# Editing a minibinder against peptidase M15

The target was bacterial peptidase M15.

Target sequence: MKPRFGEHFLCEEFACPCCGVALMDRDFMIALNRLRALAGRPIWVNSGFRCFNHNYAIGGAPGSQHMAGRAADIIIVGLTLNEMVELAEQVDAFRDGGIGVYPKKGFIHVDSRGRRARWKE

Starting binder sequence: QDILFELFLEVLSLMAEALAKKGISSLTEEEQEALQSITTIDEFKEFLKEVLGDEVENSDAFKKLFEEIEKNDGEGDDSIKILKNNYYIQFVPQ

The predicted pose of the binder on its target:
Amino acid sequence: MKPRFGEHFLCEEFACPCCGVALMDRDFMIALNRLRALAGRPIWVNSGFRCFNHNYAIGGAPGSQHMAGRAADIIIVGLTLNEMVELAEQVDAFRDGGIGVYPKKGFIHVDSRGRRARWKE
Amino acid sequence: QDILFELFLEVLSLMAEALAKKGISSLTEEEQEALQSITTIDEFKEFLKEVLGDEVENSDAFKKLFEEIEKNDGEGDDSIKILKNNYYIQFVPQ
Repeated sequence: MKPRFGEHFLCEEFACPCCGVALMDRDFMIALNRLRALAGRPIWVNSGFRCFNHNYAIGGAPGSQHMAGRAADIIIVGLTLNEMVELAEQVDAFRDGGIGVYPKKGFIHVDSRGRRARWKE
Repeated sequence: QDILFELFLEVLSLMAEALAKKGISSLTEEEQEALQSITTIDEFKEFLKEVLGDEVENSDAFKKLFEEIEKNDGEGDDSIKILKNNYYIQFVPQ
């Protein structure tokens, strides 16, 4: 059986494509599994952990929560971006953390940074 | 703000780069389990030596990072226990 981060996610879904490391904050993954349970539908992970080299190569922010294993870019299958945000707001760590909306790419970012942040790109 | 976390990320990144230069795309299941079992800096160094070979002891990059980790670890030797208790770590085949 392939290794998993909690009930709903394989570790490989979060691996940095550059180096293969999946280093994820424990409380973040508890929160993401709670979001998955709340949604009752598949969550696709477009980006999880990013090493420094990968984050730099794709133009990521120097303080990206992805490098701390506290973030994921996700799609909740079958939901609109607004519906995804509404569900993420119901999970304490994401309500009190970062939620970013990316209309052109069709995903949202969620993180557990410990302070509320909202953006649209 | 957690400099020990950032230093451990750099060690993992260097490990991944070294493995790629050797044409190794992933850790074995046994190596994965060993990585998740590490509790001390010395165990981490031994793990790197087993995975990368003896040349890791002579790498200035690894030496510098471990010196910084040890300088920031404090007397409790708790840095790796804290990392293990707060993070899930997996090395996934590419």

All structures and outcomes described here were computed, and none comes from a binding experiment.

## N85Y, Y88L and Q90N

The first variant combined N85Y, Y88L and Q90N and ranked lower than its parent, the starting design. In the binder's strand, Tyr88 had rested against target Phe5, Arg26 and Met29, and Gln90 against target Pro3, Phe5 and Cys11. Helical Asn85 had only grazed target Arg26. Shrinking both strand side chains may have cost packing, but the variant could not be placed reliably on the target.

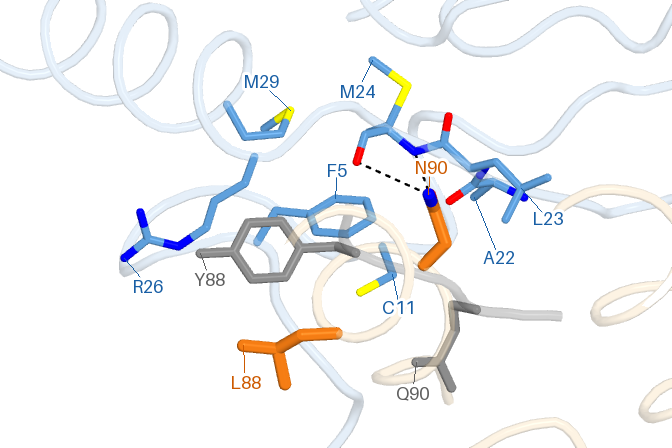
Q90N and Y88L with target Phe5, Cys11, Arg26 and Met29, showing old side chains in gray, new ones in orange and target residues in blue. Only one of the repeated predictions is pictured each time, with dashes for its possible hydrogen bonds; the text follows the consensus of the predictions, so the two can differ.

## D2E

D2E alone was predicted to weaken binding. Asp2, in the binder's first helix, had no persistent contact with the target, and glutamate kept its charge. The binding mode nevertheless became uncertain, which the contacts did not explain.

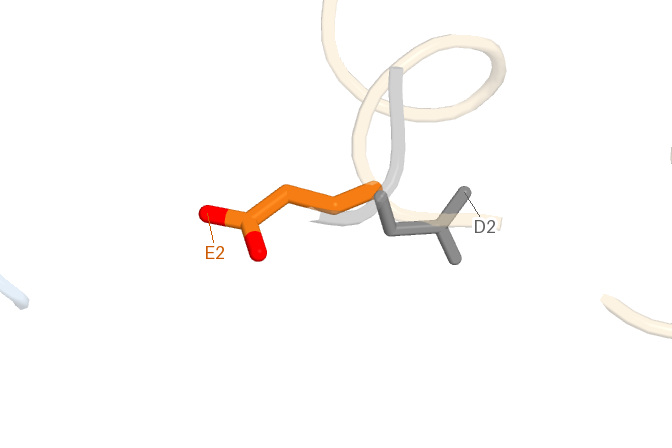
D2E, with no target residue near enough to draw.

## N86G, I89L and Q94K

Together, N86G, I89L and Q94K ranked lower. Binder Asn86 had formed a backbone hydrogen bond with target Arg26, Ile89 had lain against target Leu23, and Gln94 against target Pro17 and Gly20. No dependable pose emerged. Glycine adds flexibility and leucine favors strands less than isoleucine, so a less ordered binder strand was one possible cause.

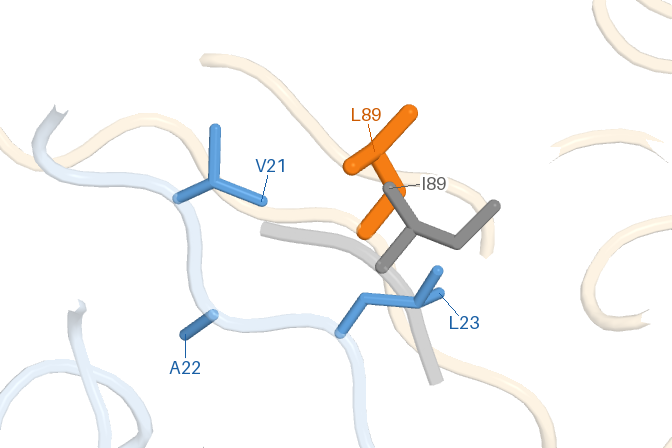
I89L with target Val21, Ala22 and Leu23.

## E17L, N86R and Q90F

With E17L, N86R and Q90F, the ranking was essentially unchanged. In the binder's first helix, Leu17 lost the light touch of Glu17 on target Asn53. Binder Arg86 and Phe90 kept their backbone hydrogen bonds to target Arg26 and Ala22, while Phe90 exchanged target Phe5 for Glu12. Binder Tyr87 lost its hydrogen bond to target Arg70. Gains and losses may have cancelled, and the parent was retained.

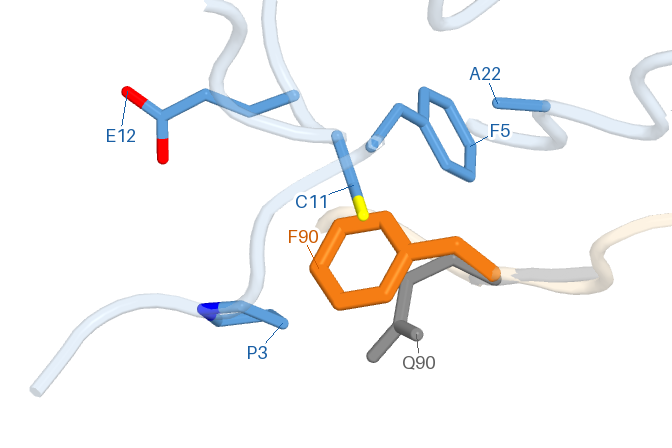
Q90F with target Pro3, Phe5, Cys11, Glu12 and Ala22.

## Y87T, Y88M and V92A

The variant carrying Y87T, Y88M and V92A was predicted to bind more weakly. Binder Tyr87 had covered target Leu23, Met24 and Asp25, and Val92 had met target Cys11, Glu12 and Ala15. Removing both tyrosine rings and trimming the valine plausibly stripped away too much contact surface, though the new pose was too uncertain to confirm it.

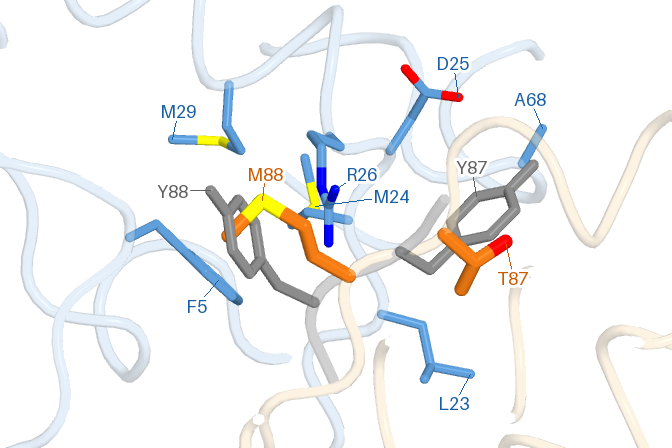
Y88M and Y87T with target Phe5, Leu23, Met24, Asp25, Arg26 and Met29.

## Y88F

Y88F was predicted to destabilize the complex. Phenylalanine kept the ring that had lain against target Phe5, Arg26 and Met29, yet the binder no longer docked convincingly. The missing hydroxyl may have mattered, although the hydrogen bond seen at binder Tyr88, to target Met24, had used only backbone atoms.

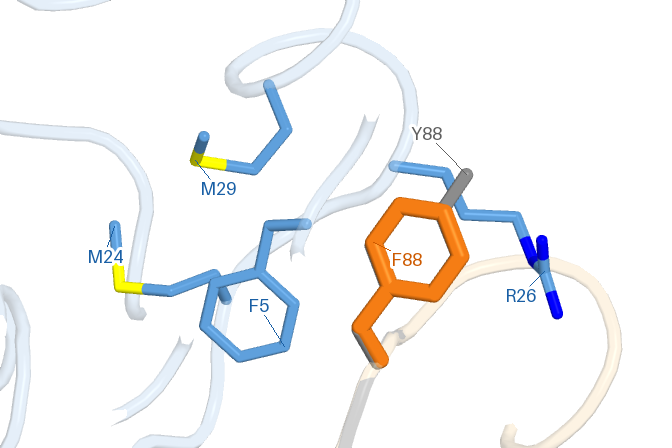
Y88F with target Phe5, Met24, Arg26 and Met29.

## F5L, Y87W and F91G

F5L, Y87W and F91G jointly lowered the ranking. Binder Phe5, in the first helix, had contacted target Leu23 and Ala68, and binder Phe91, in the strand, target Gly20 and Val21. Both rings were removed, along with the Tyr87 hydroxyl that could bond to target Arg70. Without a trustworthy pose or separate variants, no single edit could be blamed.

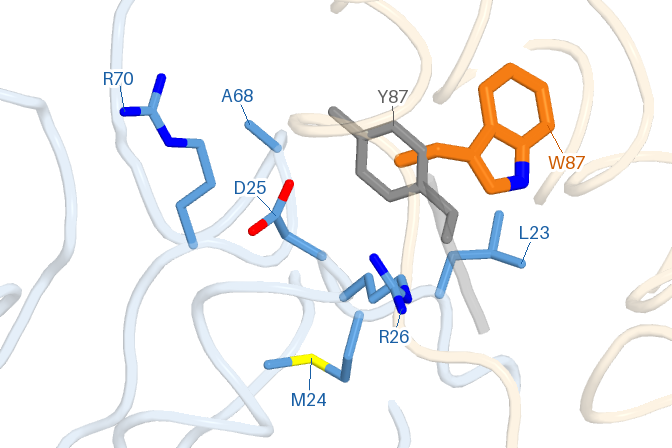
Y87W with target Leu23, Met24, Asp25, Arg26, Ala68 and Arg70.

## D2E, E17L and K84F

The combination of D2E, E17L and K84F ranked higher and became the parent. Neither binder Glu2 nor Leu17 held a steady target contact. Phe84, in the binder's last helix, brushed target Arg26, which Lys84 had not consistently reached, while binder Phe91 lost contact with target Gly20.

Removing a positive charge near an arginine may have helped, but these small shifts hardly explained the gain. D2E had ranked lower alone, so being carried forward did not show it was useful.

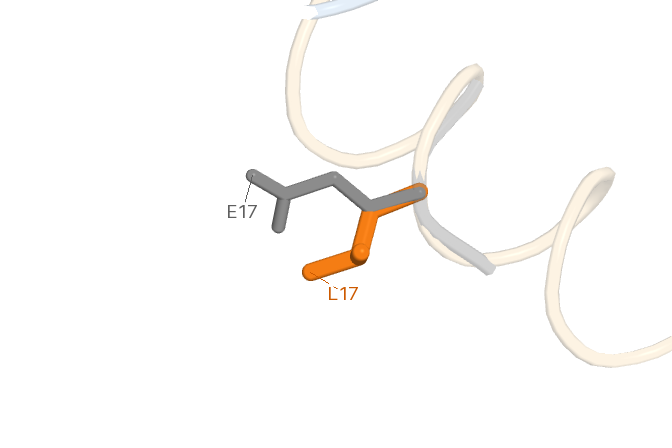
E17L, with the old binder laid onto the new pose and no target residue near enough to draw.

## L83F, F84M and I89V

Introducing L83F, F84M and I89V was predicted to weaken binding. Binder Leu83 and Phe84 had only skimmed target Leu23 and Arg26, respectively, while Ile89 had sat against Leu23. All the replacements were hydrophobic, yet the pose became unreliable, suggesting that shape mattered somewhere in this group.

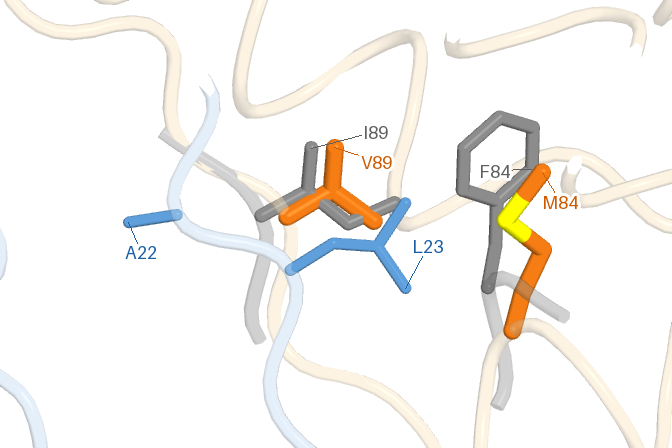
I89V and F84M with target Ala22 and Leu23.

## L9R

L9R ranked far higher and was carried forward. In the binder's first helix, Leu9 had contacted target Leu23 and Phe49. Arg9 kept both, reached target Met67 and hydrogen-bonded to its backbone. Binder Phe5 and Leu12 also gained packing against the target's Leu23 region, although binder Tyr87 lost a hydrogen bond to the backbone of target Ala68.

Arginine probably suited this site because its hydrocarbon stem could stand in for leucine while its tip donated a hydrogen bond to a carbonyl oxygen.

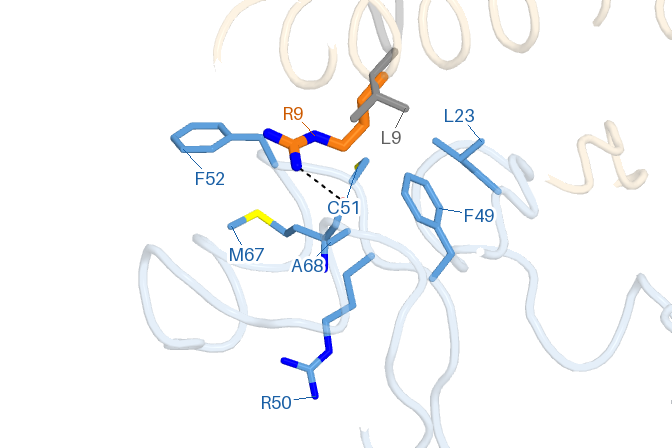
L9R with target Leu23, Phe49, Arg50, Cys51, Phe52, Met67 and Ala68.

## Q90F

On its own, Q90F was predicted to strengthen binding, and this variant became the parent. Like Gln90, Phe90 contacted target Pro3 and Cys11 and kept the backbone hydrogen bond to Ala22, but it met target Glu12 in place of Phe5. Binder Gln94 lost contact with target Gly20.

A ring probably covered this largely nonpolar patch better than an amide. The edit's earlier appearance in a neutral combination suggested that its companions, or the different parent, had masked the benefit.

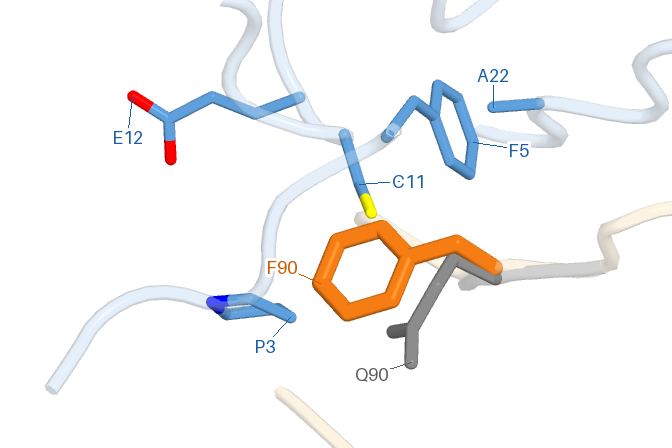
Q90F with target Pro3, Phe5, Cys11, Glu12 and Ala22.

## A16K, N85L and I89Q

A16K, N85L and I89Q gave a variant predicted to bind much more weakly. Binder Ala16 had lightly touched target Cys19 and Val21, Ile89 had grazed target Ala22 and Leu23, and the Asn85 backbone had bonded to target Arg26. Lysine and glutamine may have been too polar for their nonpolar neighbors, but no credible pose was available to check this.

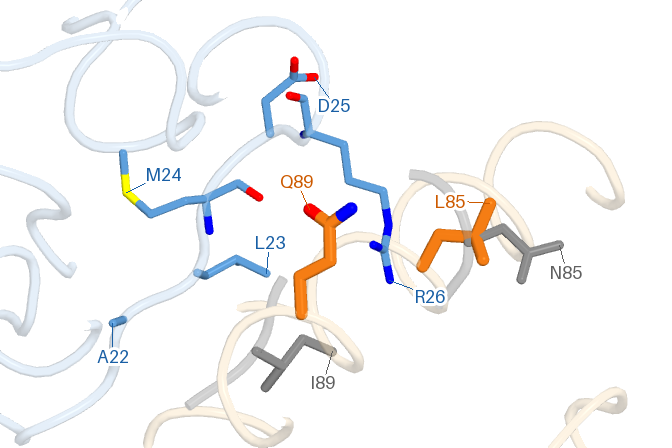
I89Q and N85L, laid onto the earlier design's pose, with target Ala22, Leu23, Met24, Asp25 and Arg26.

## Y88E

With Y88E, the ranking fell sharply. The binder lost the ring that had spanned target Phe5, Arg26 and Met29, and its placement became uncertain. Glutamate could in principle pair with Arg26, but a smaller, charged group was probably a poor partner for phenylalanine and methionine.

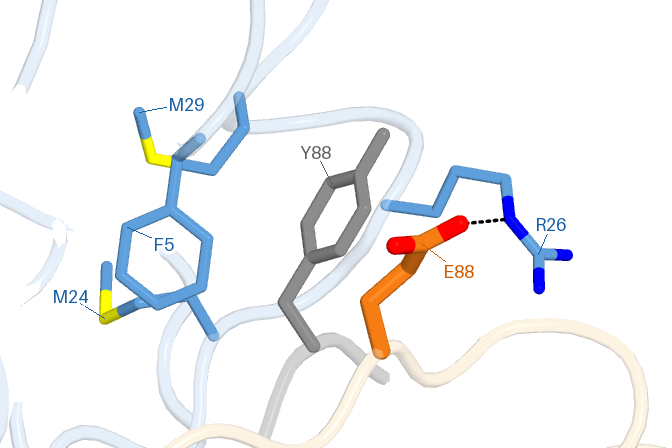
Y88E with target Phe5, Met24, Arg26 and Met29.

## L14E, A61R and N86R

L14E, A61R and N86R were together predicted to destabilize the complex greatly. Binder positions 14 and 61, both helical, had no lasting target contact before or after. Arg86 kept the backbone bond to target Arg26 and formed a salt bridge with target Asp25, but approached the like-charged target Arg70.

Binder Arg9 traded target Phe49 for Ala68, and binder Phe5 lost target Leu23 and Ala68. The new salt bridge thus came with possible repulsion and a less well seated first helix.

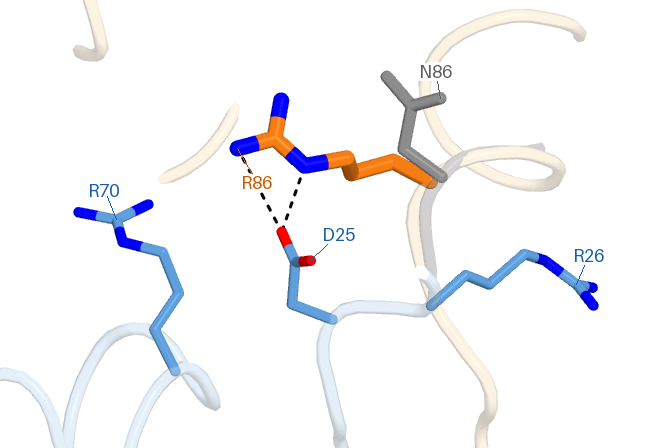
N86R with target Asp25, Arg26 and Arg70.

## A61R

A61R alone also ranked far lower. Neither alanine nor arginine at this binder position engaged the target steadily. Binder Phe90 lost target Glu12, while binder Leu17 gained target Cys19 and Tyr87 bonded to the backbone of target Ala68. These shifts did not explain the drop, which may have arisen within the binder's fold. The preceding loss therefore could not be pinned on N86R.

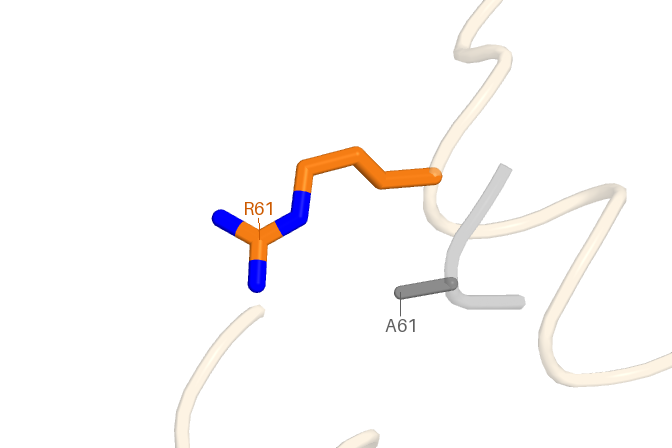
A61R, with the old binder laid onto the new pose and no target residue near enough to draw.

## Y88W

Y88W made no appreciable difference to predicted binding, and the parent stayed. Trp88 preserved the contacts with target Phe5, Arg26 and Met29 and the backbone bond to Met24. It also reached target Gly6, while binder Phe90 gained target Phe5. Tryptophan and tyrosine both offer a broad ring bearing a polar group, which may be why they fared alike where phenylalanine and glutamate had ranked lower.

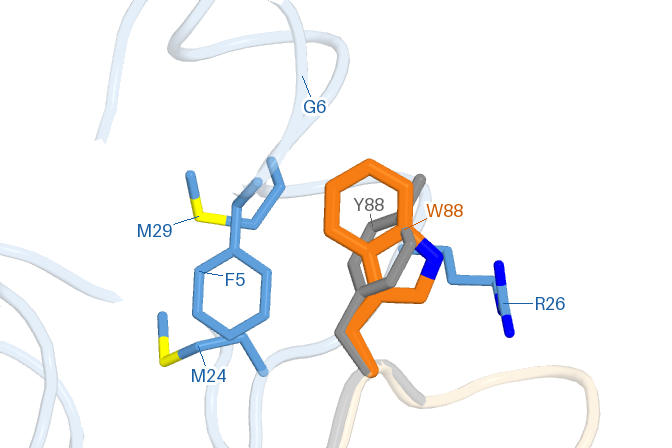
Y88W with target Phe5, Gly6, Met24, Arg26 and Met29.

## F84H

F84H was predicted to weaken binding markedly. His84 lost the glancing contact of Phe84 with target Arg26. Farther away, binder Arg9 lost packing against target Leu23 and Met67, and target Cys19 met binder Ala16 and Gln94 instead of Ser13. Phe84 may therefore have helped position the first helix indirectly.

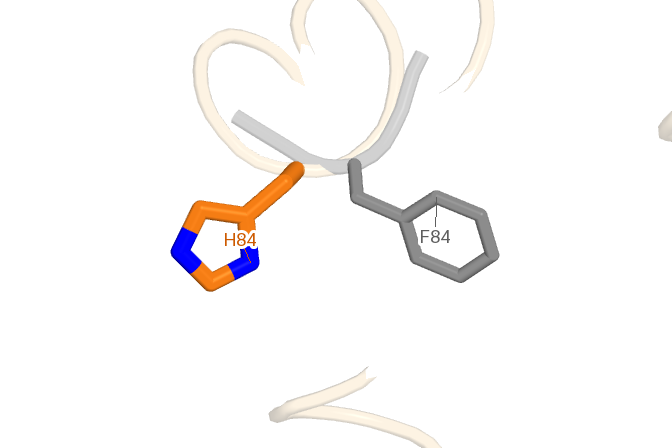
F84H, with no target residue near enough to draw.

## F8K, R9H and Q36R

The variant with F8K, R9H and Q36R ranked far below the parent and had no well-defined pose. Binder Phe8 had lightly contacted target Leu23, and Gln36, in the second helix, target Arg26. Histidine was probably too short to replace Arg9 at target Met67, but lysine beside a leucine or arginine beside another arginine could also have contributed.

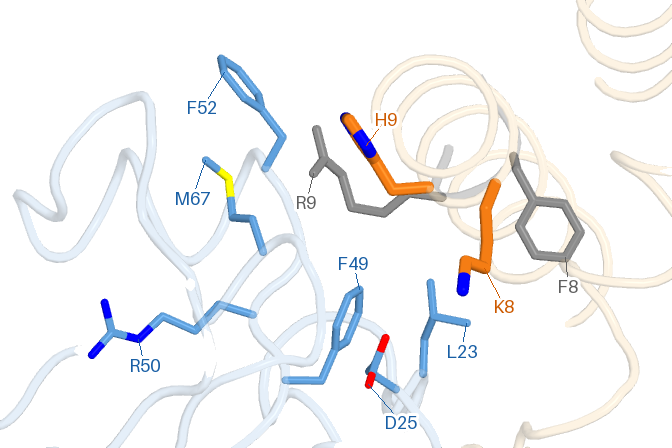
R9H and F8K, laid onto the earlier design's pose, with target Leu23, Asp25, Phe49, Arg50, Phe52 and Met67.

## Y87L

Y87L was predicted to destabilize the complex severely. Binder Tyr87 had lain across target Leu23, Met24 and Asp25, with its backbone bonded to target Arg26. Leucine could offer the same backbone, so the loss of a reliable pose pointed to the side chain, whose breadth and hydroxyl probably suited this partly polar surface.

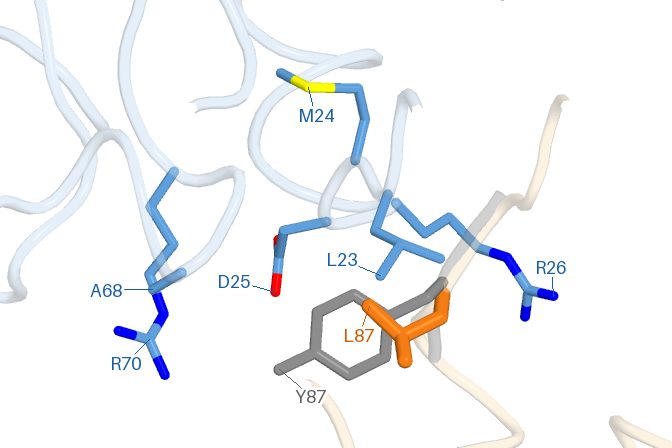
Y87L with target Leu23, Met24, Asp25, Arg26, Ala68 and Arg70.

## The final design and the target's preferences

The best design carried D2E, L9R, E17L, K84F and Q90F. It ranked far above the start, with a confidently predicted interface.

Final binder sequence: QEILFELFREVLSLMALALAKKGISSLTEEEQEALQSITTIDEFKEFLKEVLGDEVENSDAFKKLFEEIEKNDGEGDDSIKILFNNYYIFFVPQ

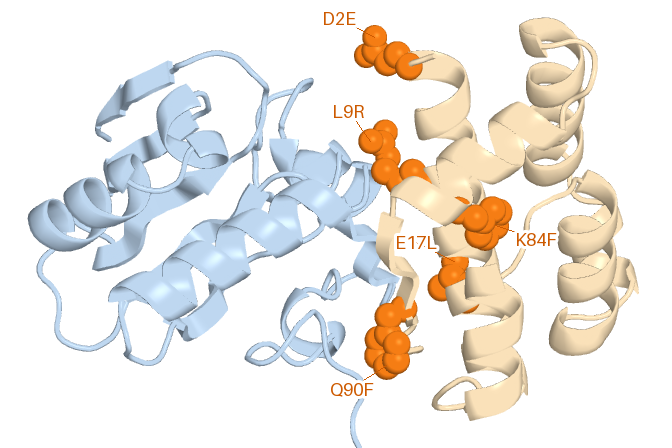
The final complex, with the target pale blue, the binder pale orange and side chains that differ from the start as orange spheres.

The predictions favored a binder segment running along the target's strand, with backbone hydrogen bonds from binder positions 86, 88, 90 and 92 to target Arg26, Met24, Ala22 and Gly20. Its side chains did best as tyrosine at 87, tyrosine or tryptophan at 88, and phenylalanine at 90. Binder Phe91 and Val92 added nonpolar contacts, although neither was edited alone.

In the binder's first helix, the predictions favored arginine at 9, long enough to lie along target Leu23 and Phe49 and bond to the Met67 backbone. Hydrophobic binder Phe5 and Leu12 flanked it on target Leu23. At binder position 84, phenylalanine was preferred to histidine despite little direct contact.

The predictions argued against leucine at binder position 87, phenylalanine or glutamate at 88, and arginine at 61, even though that position made no steady contact with the target.